# Nanobody Mutations against a Methanosphaera Zinc Ribbon Protein

Target, a zinc ribbon domain-containing protein from *Methanosphaera* sp. (possibly one domain of it): MNICQSCSIPLYDKYKGTNKDASLSNEYCKYCYENGEFKEDRTLEEEIEHLIPMYIDDRDISEEEARVELRKILSPLKRWSKN
Starting binder, a nanobody (VHH): QVQLQESGGGLVQAGGSLRLSCAASGNIFSVVEYGWYRQAPGKERELVASIDRLGDTEYADSVKGRFTISRDNAKNTVYLQMNSLKPEDTAVYYCAALKYTLKLGGGTSTVEWGYWGQGTQVTVSS

Predicted starting complex, target first:
């Protein structure tokens, strides 16, 4: 199963973003990517901060622990690996 | 955690209308999609309608053209407008929220309907 190379969400067809030619993206989801462009111009650090509230939901961990874990999840993804 | 509270159910005659409301609270920024499910006695729970945070909607074939899902982000509330109601629409209607779970270690992150309201009864009489 492919995952969004920006935010890691599973890339079922309903979640796929769009390329500039309106075809479905096989790399990025619709929440991150539309018409060939990322919807938010963020650094990896900004994306980690954005995801902390969602990540710590259901988890008994600190925000600092969540930052460490989110970096491990996100840093290998295509969008972030060329920072 | 997300809490969901339904309201607006009741008894209505066939051909009538109802509007259900679902108020969401808690860590609602983690919710990527809201949905209405229904379950009639002795039947499986079925998706009726869903709306994501971009406003994209899906509907069960049995309710297309009659039901409309919408959301008011300022009130953190999701609505189901039900028109042209039929006796077969009789069910308990549940609000649900799609839980997104990130995974460590290269495992696939998941999406699943992980948050549910208590349900509200809709009864359509002939």
């Amino acid at each position: 199963m492919n995952i969004c190379q920006s935010c890691s969400i599973p890339l079922y067809d309903k979640y796929k973003g769009t390329n500039k030619d309106a075809s479905l993206s096989n790399e990025y989801c619709k929440y991150c990517y539309e018409n060939g462009e990322f919807k938010e111009d963020r650094t990896l650090e900004e994306e980690i901060e954005h995801l902390i509230p969602m990540y710590i939901d259901d988890r008994d961990i600190s925000e600092e622990e969540a930052r460490v874990e989110l970096r491990k999840i996100l840093s290998p993804l295509k969008r972030w690996s060329k920072n | 955690q997300v809490q969901l509270q339904e309201s607006g159910g009741g008894l209505v005659q066939a051909g009538g209308s109802l509007r259900l409301s679902c108020a969401a609270s808690g860590n609602i920024f983690s919710v990527v999609e809201y949905g209405w499910y229904r379950q009639a006695p002795g039947k499986e729970r079925e998706l009726v309608a869903s709306i994501d945070r971009l406003g994209d909607t899906e509907y069960a074939d049995s309710v297309k053209g009659r039901f409309t899902i919408s959301r008011d982000n300022a009130k953190n509330t999701v609505y189901l407008q039900m028109n042209s109601l039929k006796p077969e629409d009789t069910a308990v209607y549940y609000c649900a929220a799609l839980k997104y779970t990130l995974k460590l270690g290269g495992g696939t992150s998941t999406v699943e309907w992980g948050y549910w309201g208590q349900g509200t009864q809709v009864t359509v009489s002939s």

The structures and binding outcomes below were all computed from predicted interfaces; none has been measured. Residues were numbered sequentially along each chain. Each mutant was built on the reference, meaning the best design up to that point, and replaced it only when predicted to bind better.

The target site combined loops around Cys7 to Pro10, Lys30 to Tyr31 and Asp58 to Arg59 with helical residues, among them Lys14, Tyr15, Leu51, Met54, Tyr55, Leu70 and Ile73. It therefore offered a greasy surface bordered by lysines and aspartates.

In the starting model, binder CDR3 covered the greasy part: Leu102 packed on target Met54, Tyr55 and Ile73, Leu104 on Glu69, Lys72 and Ile73, and Val111 on Ile9 and Tyr15. Binder acids faced the lysines, with Asp52 and Asp56 in CDR2 pairing with Lys30, and Glu33 in CDR1 and Glu58 in CDR2 pairing with Lys14. Binder Lys99 formed a salt bridge with target Asp58.

## 1. Mutant Leu102Met

As far as binding the target goes, Leu102Met was predicted to be beneficial, and it became the reference. Position 102 lay in CDR3. Leu102 had packed on target Met54, Tyr55 and Ile73; Met102 kept those contacts and added Leu51 and Leu70. The hydrogen bond from the residue's backbone to Arg59 was retained. The likely reason is that methionine's long, flexible, nonpolar side chain covered more of this greasy patch.

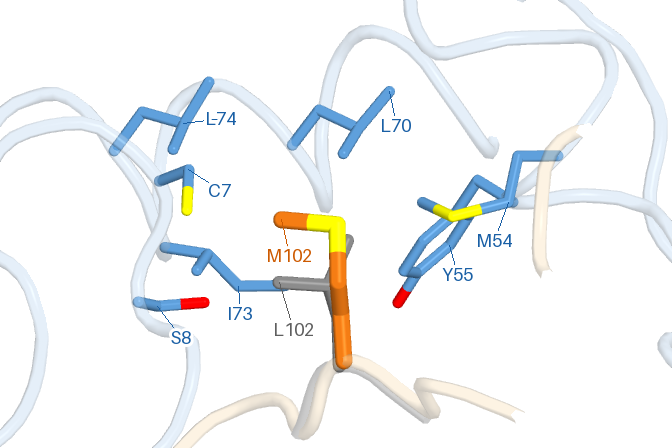
Close-up of Leu102Met, with the old side chain in gray, the new one in orange and target residues, including Met54, Tyr55, Leu70 and Ile73, in blue. These views use one predicted model apiece and draw its polar contacts as dashes; some don't hold up in repeat predictions, and the text doesn't count them.

## 2. Mutant Gly106Ile

Binding to the target under Gly106Ile was predicted to be improved, and the mutation was carried forward. Position 106 lay in CDR3, and neither the original glycine nor the new isoleucine made a steady contact with the target. The recorded gain was elsewhere, a hydrogen bond from binder Glu33 to target Tyr15. The contacts did not show how a change at position 106 would have produced it, so the benefit remained largely unexplained.

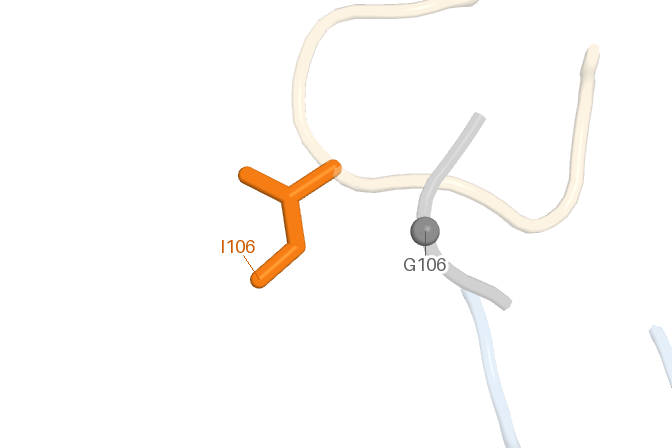
Close-up of Gly106Ile, with the old binder laid onto the new pose and no target residue close enough to be drawn.

## 3. Mutant Val32Ile/Leu98Ala/Met102Pro

On the matter of Val32Ile/Leu98Ala/Met102Pro, binding was predicted to suffer, and the reference stood. In CDR1, Val32 had packed on target Tyr31, whereas Ile32 packed on Tyr15. In CDR3, Leu98 had only grazed Tyr15, and Ala98 made no steady contact. Pro102 kept its backbone hydrogen bond to Arg59 and its packing on Tyr55, but lost Leu51, Met54, Leu70 and Ile73. Proline's small, rigid side chain probably covered the greasy patch poorly, though the three mutations were not separated.

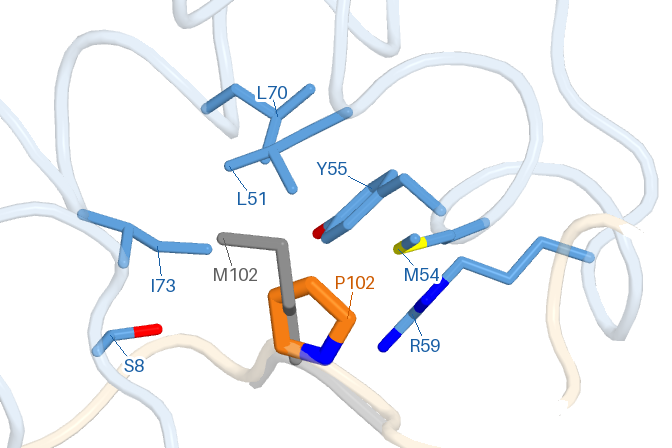
Close-up of Met102Pro, with target residues including Leu51, Met54, Tyr55, Arg59, Leu70 and Ile73.

## 4. Mutant Phe29Ser/Tyr100Leu/Val111Leu

Phe29Ser/Tyr100Leu/Val111Leu was predicted to be favorable for binding, and all three mutations entered the reference. In CDR1, Ser29 still packed on target Met54, as Phe29 had. In CDR3, Tyr100 had packed on Ser8 and Ile9 and formed hydrogen bonds to Ser8 and to the backbone of Cys7 and Ile9; Leu100 kept only the packing on Ile9. Leu111 held Ile9 and Tyr15, exchanging Val111's contact with Tyr12 for one with Pro10. Binder Asn27 also lost its hydrogen bond to Asp57. With several polar contacts gone, the gain was not obvious from the contacts. A better nonpolar match near Ile9 was one possibility, but no single mutation could be credited.

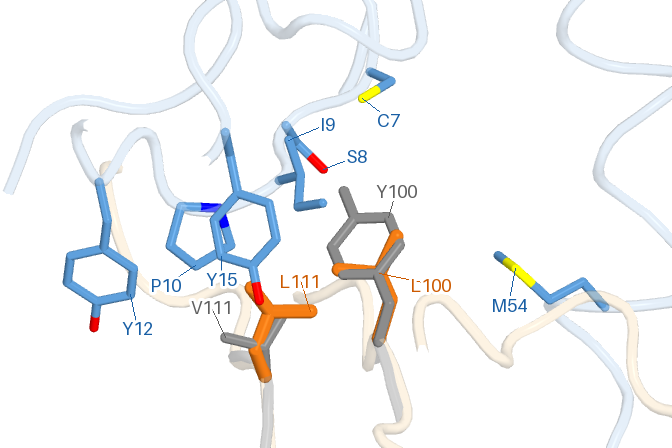
Close-up of Tyr100Leu and Val111Leu, with target residues including Cys7, Ser8, Ile9, Pro10, Tyr15 and Met54.

## 5. Mutant Ser109Thr/Leu111Glu/Tyr115Thr

As far as binding the target goes, Ser109Thr/Leu111Glu/Tyr115Thr was predicted to be strongly detrimental, and the reference was kept. All three positions lay in CDR3. In the reference, Ser109 packed on and hydrogen-bonded to target Ser8, Leu111 packed on Ile9, Pro10 and Tyr15, and Tyr115 hydrogen-bonded to Asp58. The mutant's placement was too uncertain for its new contacts to be read. A charged glutamate was probably a poor match for the largely nonpolar surface that Leu111 had covered, but the other two mutations may have contributed.

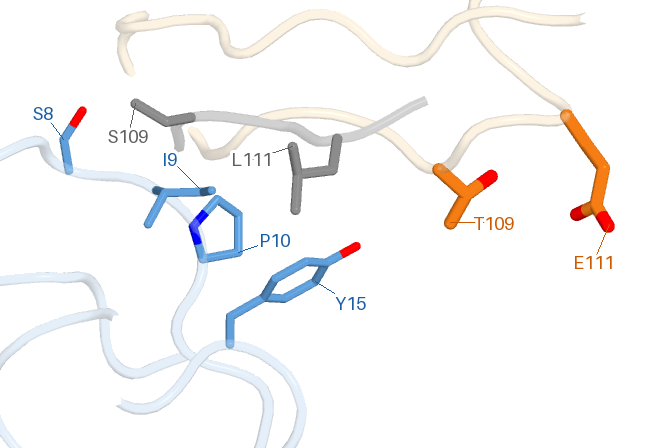
Close-up of Leu111Glu and Ser109Thr, with the mutant laid onto the earlier design's pose, near target Ser8, Ile9, Pro10 and Tyr15.

## 6. Mutant Gly55Asp/Thr108Gly/Gly114Ala

Binding to the target under Gly55Asp/Thr108Gly/Gly114Ala was predicted to be preserved, so the mutant was not adopted. Position 55 lay in CDR2, and positions 108 and 114 in CDR3. None had a steady target contact before or after mutation, which was consistent with the neutral outcome. Binder Asn27 regained a hydrogen bond to target Asp57, without a clear overall benefit. Opposing effects among the three mutations could not be excluded.

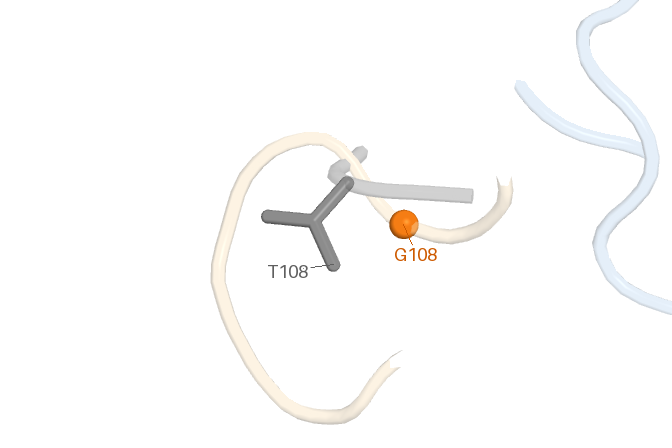
Close-up of Thr108Gly, with no target residue close enough to be drawn.

## 7. Mutant Met102Asn/Ser109Leu/Leu111Tyr

On the matter of Met102Asn/Ser109Leu/Leu111Tyr, binding was predicted to suffer badly, and the reference was unchanged. Asn102 packed only on target Tyr55, losing Leu51, Met54, Leu70, Ile73 and the backbone hydrogen bond to Arg59. Leu109 gave up the hydrogen bond to Ser8 and packed on Tyr55 instead. Tyr111 kept Ile9, Pro10 and Tyr15 and added Tyr12. The binder also shifted on the target, gaining some contacts through Leu100, Thr101 and Ile106 while losing others through Gln1, Asn27 and Ser29. A polar asparagine in the greasy patch was a plausible contributor, not an isolated cause.

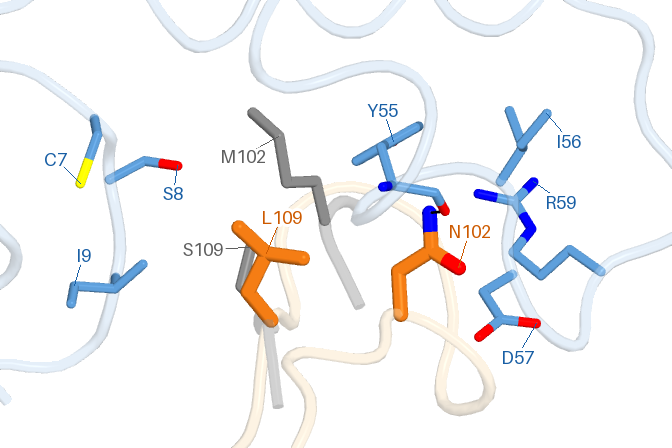
Close-up of Met102Asn and Ser109Leu, with the old binder laid onto the new pose, near target residues including Ser8, Tyr55 and Arg59.

## 8. Mutant Thr108Gly

Thr108Gly was predicted to be unfavorable for binding, and Thr108 stayed in the reference. Neither residue at this CDR3 position made a steady target contact, so the contacts did not explain the loss. Glycine's extra backbone freedom may have made the loop less well ordered. The same mutation had formed part of a neutral combination, which suggested that its effect depended on its surroundings.

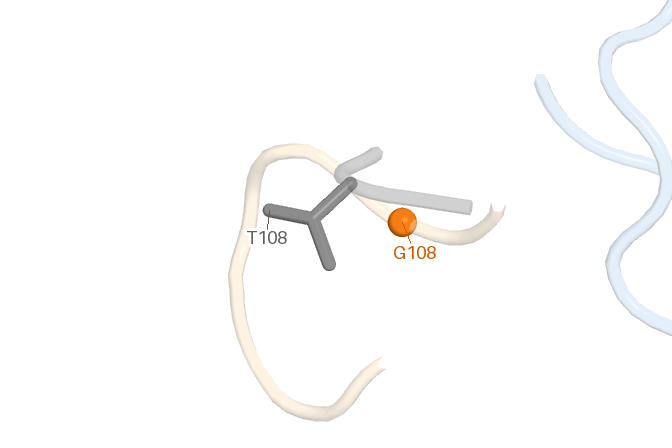
Close-up of Thr108Gly made alone, with no target residue close enough to be drawn.

## 9. Mutant Val31Ile

As far as binding the target goes, Val31Ile was predicted to be neutral, and the reference was retained. Position 31 lay in CDR1, next to contact residues on either side, but neither valine nor isoleucine touched the target steadily. The two side chains are both nonpolar and differ little in size, which fits the absence of a clear effect.

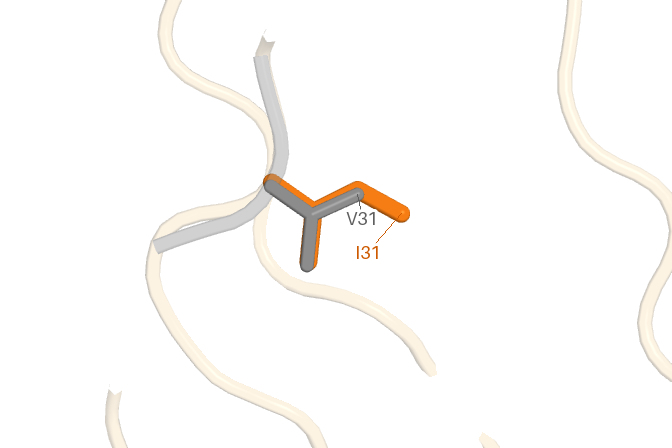
Close-up of Val31Ile, with no target residue close enough to be drawn.

## 10. Mutant Ile28Leu/Gly105Asp/Thr108Gly

Binding to the target under Ile28Leu/Gly105Asp/Thr108Gly was predicted to be improved, and the three mutations were carried forward. Leu28 in CDR1 and Asp105 in CDR3 had no steady target contact, while Gly108 came only marginally close to Ile3, Ser8 and Ile73. The changes appeared at neighboring sites: Asn27 regained its hydrogen bond to target Asp57, Leu100 packed on Met54 and Met102 reached Leu74, although Val32 lost Ile9. The gain probably reflected this fuller contact, but its source among the three mutations was unresolved. Thr108Gly alone had been predicted to weaken binding.

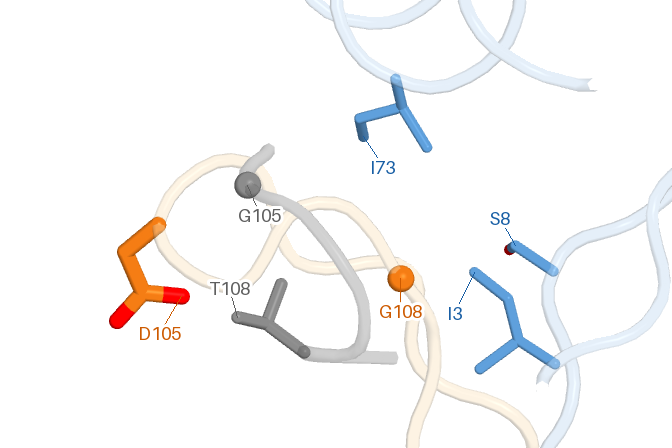
Close-up of Thr108Gly and Gly105Asp, with the old binder laid onto the new pose, near target Ile3, Ser8 and Ile73.

## 11. Mutant Ser29Pro/Asp52Pro/Asp56Tyr

On the matter of Ser29Pro/Asp52Pro/Asp56Tyr, binding was predicted to suffer severely, and the reference stood. Pro29 in CDR1 made only marginal contact with target Met54. In CDR2, Pro52 still packed on Tyr31 but lost the hydrogen bond to it and the salt bridge with Lys30. Tyr56 lost its own salt bridge with Lys30 and hydrogen-bonded to Glu34. Binder Glu33 also lost Lys14 and Tyr15, and Arg53 lost Tyr31. Removing both negative charges facing Lys30 was the likeliest reason, although the mutations were not tested singly.

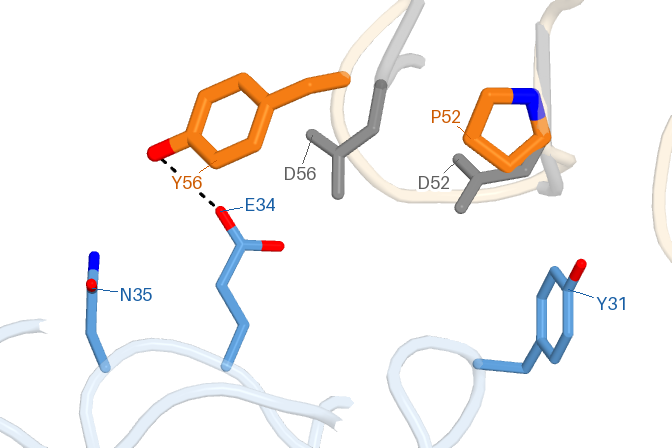
Close-up of Asp52Pro and Asp56Tyr, with the old binder laid onto the new pose, near target Tyr31, Glu34 and Asn35.

## 12. Mutant Leu111Asn

Leu111Asn was predicted to be highly unfavorable for binding, and Leu111 was retained. In the reference, this CDR3 side chain packed on target Ile9, Pro10 and Tyr15. The mutant could not be placed reliably, so no replacement contacts could be described. Because the mutation was made alone, the predicted loss belonged to position 111. Polar asparagine was probably a poor substitute for leucine against this mostly nonpolar surface.

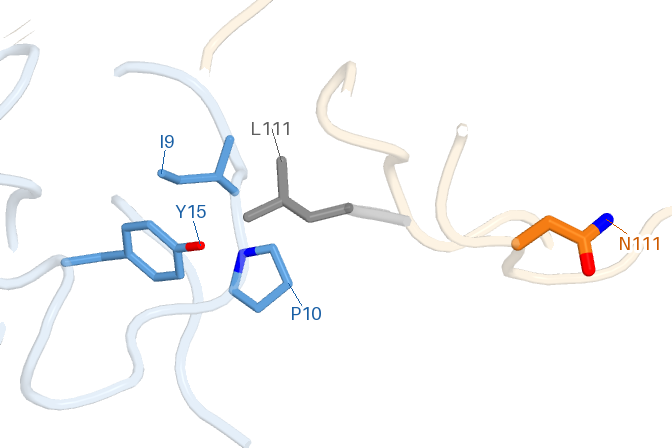
Close-up of Leu111Asn, with the mutant laid onto the earlier design's pose, near target Ile9, Pro10 and Tyr15.

## 13. Mutant Glu33Asp

As far as binding the target goes, Glu33Asp was predicted to be detrimental, and the reference kept Glu33. Asp33 in CDR1 preserved the salt bridge with target Lys14 and the hydrogen bond to Tyr15, and even packed on Tyr15. Nearby, however, binder Asp52 lost its hydrogen bond to and packing on Tyr31. The shorter acid may have suited the surrounding interface less well despite its identical charge.

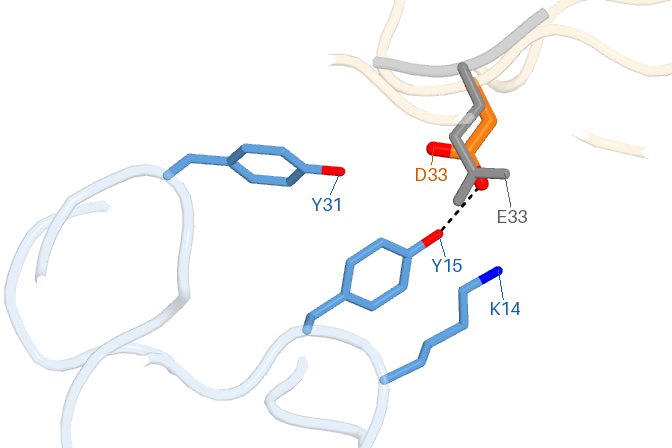
Close-up of Glu33Asp, with target residues Lys14, Tyr15 and Tyr31.

## 14. Mutant Ser30Arg/Val32Ile/Ser109Ala

Binding to the target under Ser30Arg/Val32Ile/Ser109Ala was predicted to be impaired, and the reference was unchanged. Arg30 in CDR1 kept its packing on target Met54 and gained a hydrogen bond to that residue's backbone and a salt bridge with Asp58. Ile32 packed on Tyr31, as Val32 had. In CDR3, Ala109 kept its backbone contacts with Ser8 and its packing on Ile9, but had no side-chain hydroxyl. Loss of that polar group may have mattered; the added arginine contacts evidently did not compensate in the prediction.

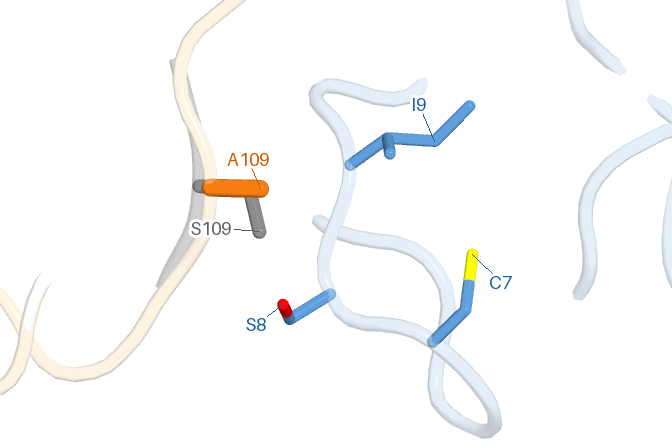
Close-up of Ser109Ala, with target residues Cys7, Ser8 and Ile9.

## 15. Mutant Leu54Gly

On the matter of Leu54Gly, binding was predicted to suffer greatly, and Leu54 remained in the reference. This CDR2 leucine had packed on target Lys30 and Tyr31; Gly54 made no steady contact. Hydrogen bonds from Asn27 to Asp57, Glu33 to Tyr15 and Asp52 to Tyr31 also disappeared. The likely reason is that glycine, lacking a side chain, could not replace leucine's nonpolar contact.

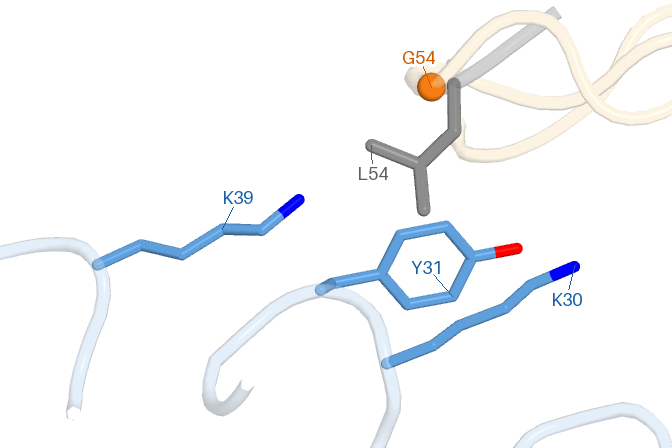
Close-up of Leu54Gly, with target residues Lys30, Tyr31 and Lys39.

## 16. Mutant Ser29Tyr/Asp56Phe/Glu58Trp

Ser29Tyr/Asp56Phe/Glu58Trp was predicted to be very unfavorable for binding, and none of the mutations was adopted. Tyr29 in CDR1 kept target Met54 and added Pro53. In CDR2, Phe56 replaced a salt bridge with Lys30 by marginal contact, and Trp58 lost the salt bridge with Lys14 without gaining a steady contact. Asn27 also lost its hydrogen bond to Asp57. Uncharged aromatic residues probably could not replace the acids facing these lysines, though the combination left individual effects open.

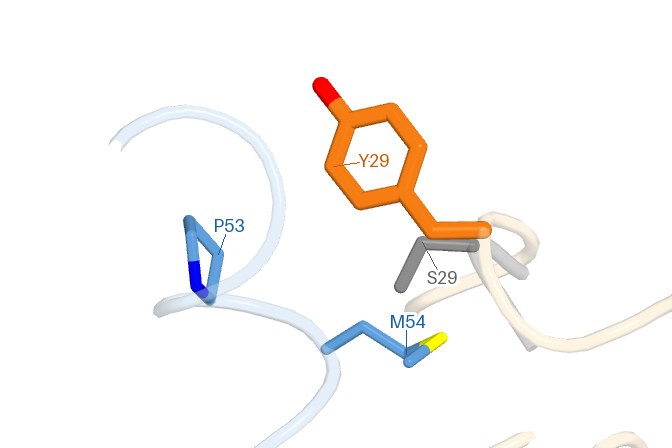
Close-up of Ser29Tyr, with target residues Pro53 and Met54.

## 17. Mutant Asn27Gly

As far as binding the target goes, Asn27Gly was predicted to be detrimental, and Asn27 was retained. This CDR1 asparagine had hydrogen-bonded to and packed on target Asp57, whereas Gly27 made only marginal contact with it. The loss probably arose because glycine has no polar side chain with which to engage the aspartate.

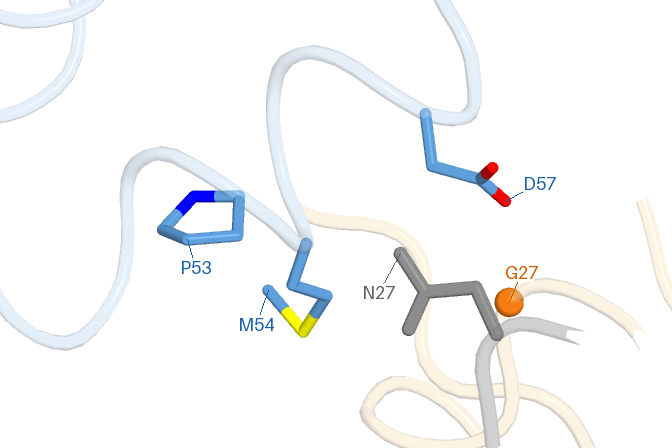
Close-up of Asn27Gly, with target residues Pro53, Met54 and Asp57.

## 18. Mutant Glu58Asp/Met102Ile/Gly114Ala

Binding to the target under Glu58Asp/Met102Ile/Gly114Ala was predicted to be impaired, and the reference was kept. Asp58 in CDR2 lost the salt bridge with target Lys14. In CDR3, Ile102 kept most of Met102's packing and its backbone hydrogen bond to Arg59, but lost Leu74. Ala114, like Gly114, had no steady contact. A new hydrogen bond from Gln1 to Asp58 did not offset the predicted loss. The shorter acid at position 58 may have failed to reach its lysine, but the cause was not isolated.

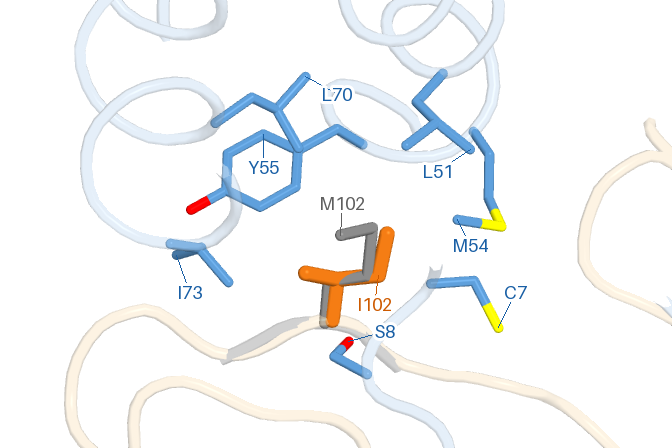
Close-up of Met102Ile, with target residues including Leu51, Met54, Tyr55, Leu70 and Ile73.

## Final design

The best design was therefore the reference established by Ile28Leu/Gly105Asp/Thr108Gly, which also carried Leu102Met, Gly106Ile and Phe29Ser/Tyr100Leu/Val111Leu. It was predicted to bind far better than the starting nanobody, and its modelled interface was confident.

Final binder: QVQLQESGGGLVQAGGSLRLSCAASGNLSSVVEYGWYRQAPGKERELVASIDRLGDTEYADSVKGRFTISRDNAKNTVYLQMNSLKPEDTAVYYCAALKLTMKLDIGGSTLEWGYWGQGTQVTVSS

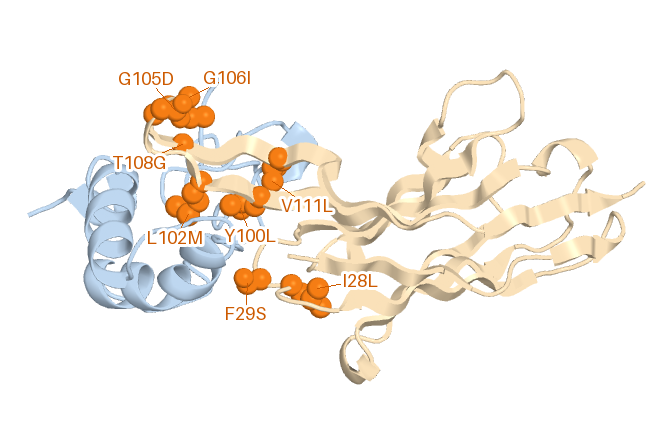
The whole final complex, with the target in pale blue, the binder in pale orange and the side chains that differ from the start shown as orange spheres.

## What this target wants from a binder

The predictions favored a nonpolar CDR3 core. Position 102 called for a long, flexible side chain, and methionine was the best tested; proline, asparagine and isoleucine appeared only in weaker combinations. Position 111 favored leucine against Ile9, Pro10 and Tyr15, and asparagine there was strongly disfavored on its own. Leucine at position 100 belonged to a successful combination, but its own effect was unknown. In CDR2, Leu54 was needed beside Lys30 and Tyr31.

Around this core, the predictions favored matched polar groups. Asp52 and Asp56 suited Lys30, and Glu58 suited Lys14, although the evidence came from combined mutations. Glu33 outperformed aspartate directly, and Asn27 outperformed glycine opposite Asp57. Ser109 was best left in place beside Ser8, with the caveat that its replacements were never tested alone.

Sites without steady contact still required care. Ile106 was favorable for reasons the contacts did not reveal, and Gly108 depended on its accompanying mutations. The predictions advised against polar or charged residues at position 111, loss of the acids facing the lysines, and judging a mutation by its new contacts alone: Arg30 gained a salt bridge within a mutant that was still predicted to bind less well.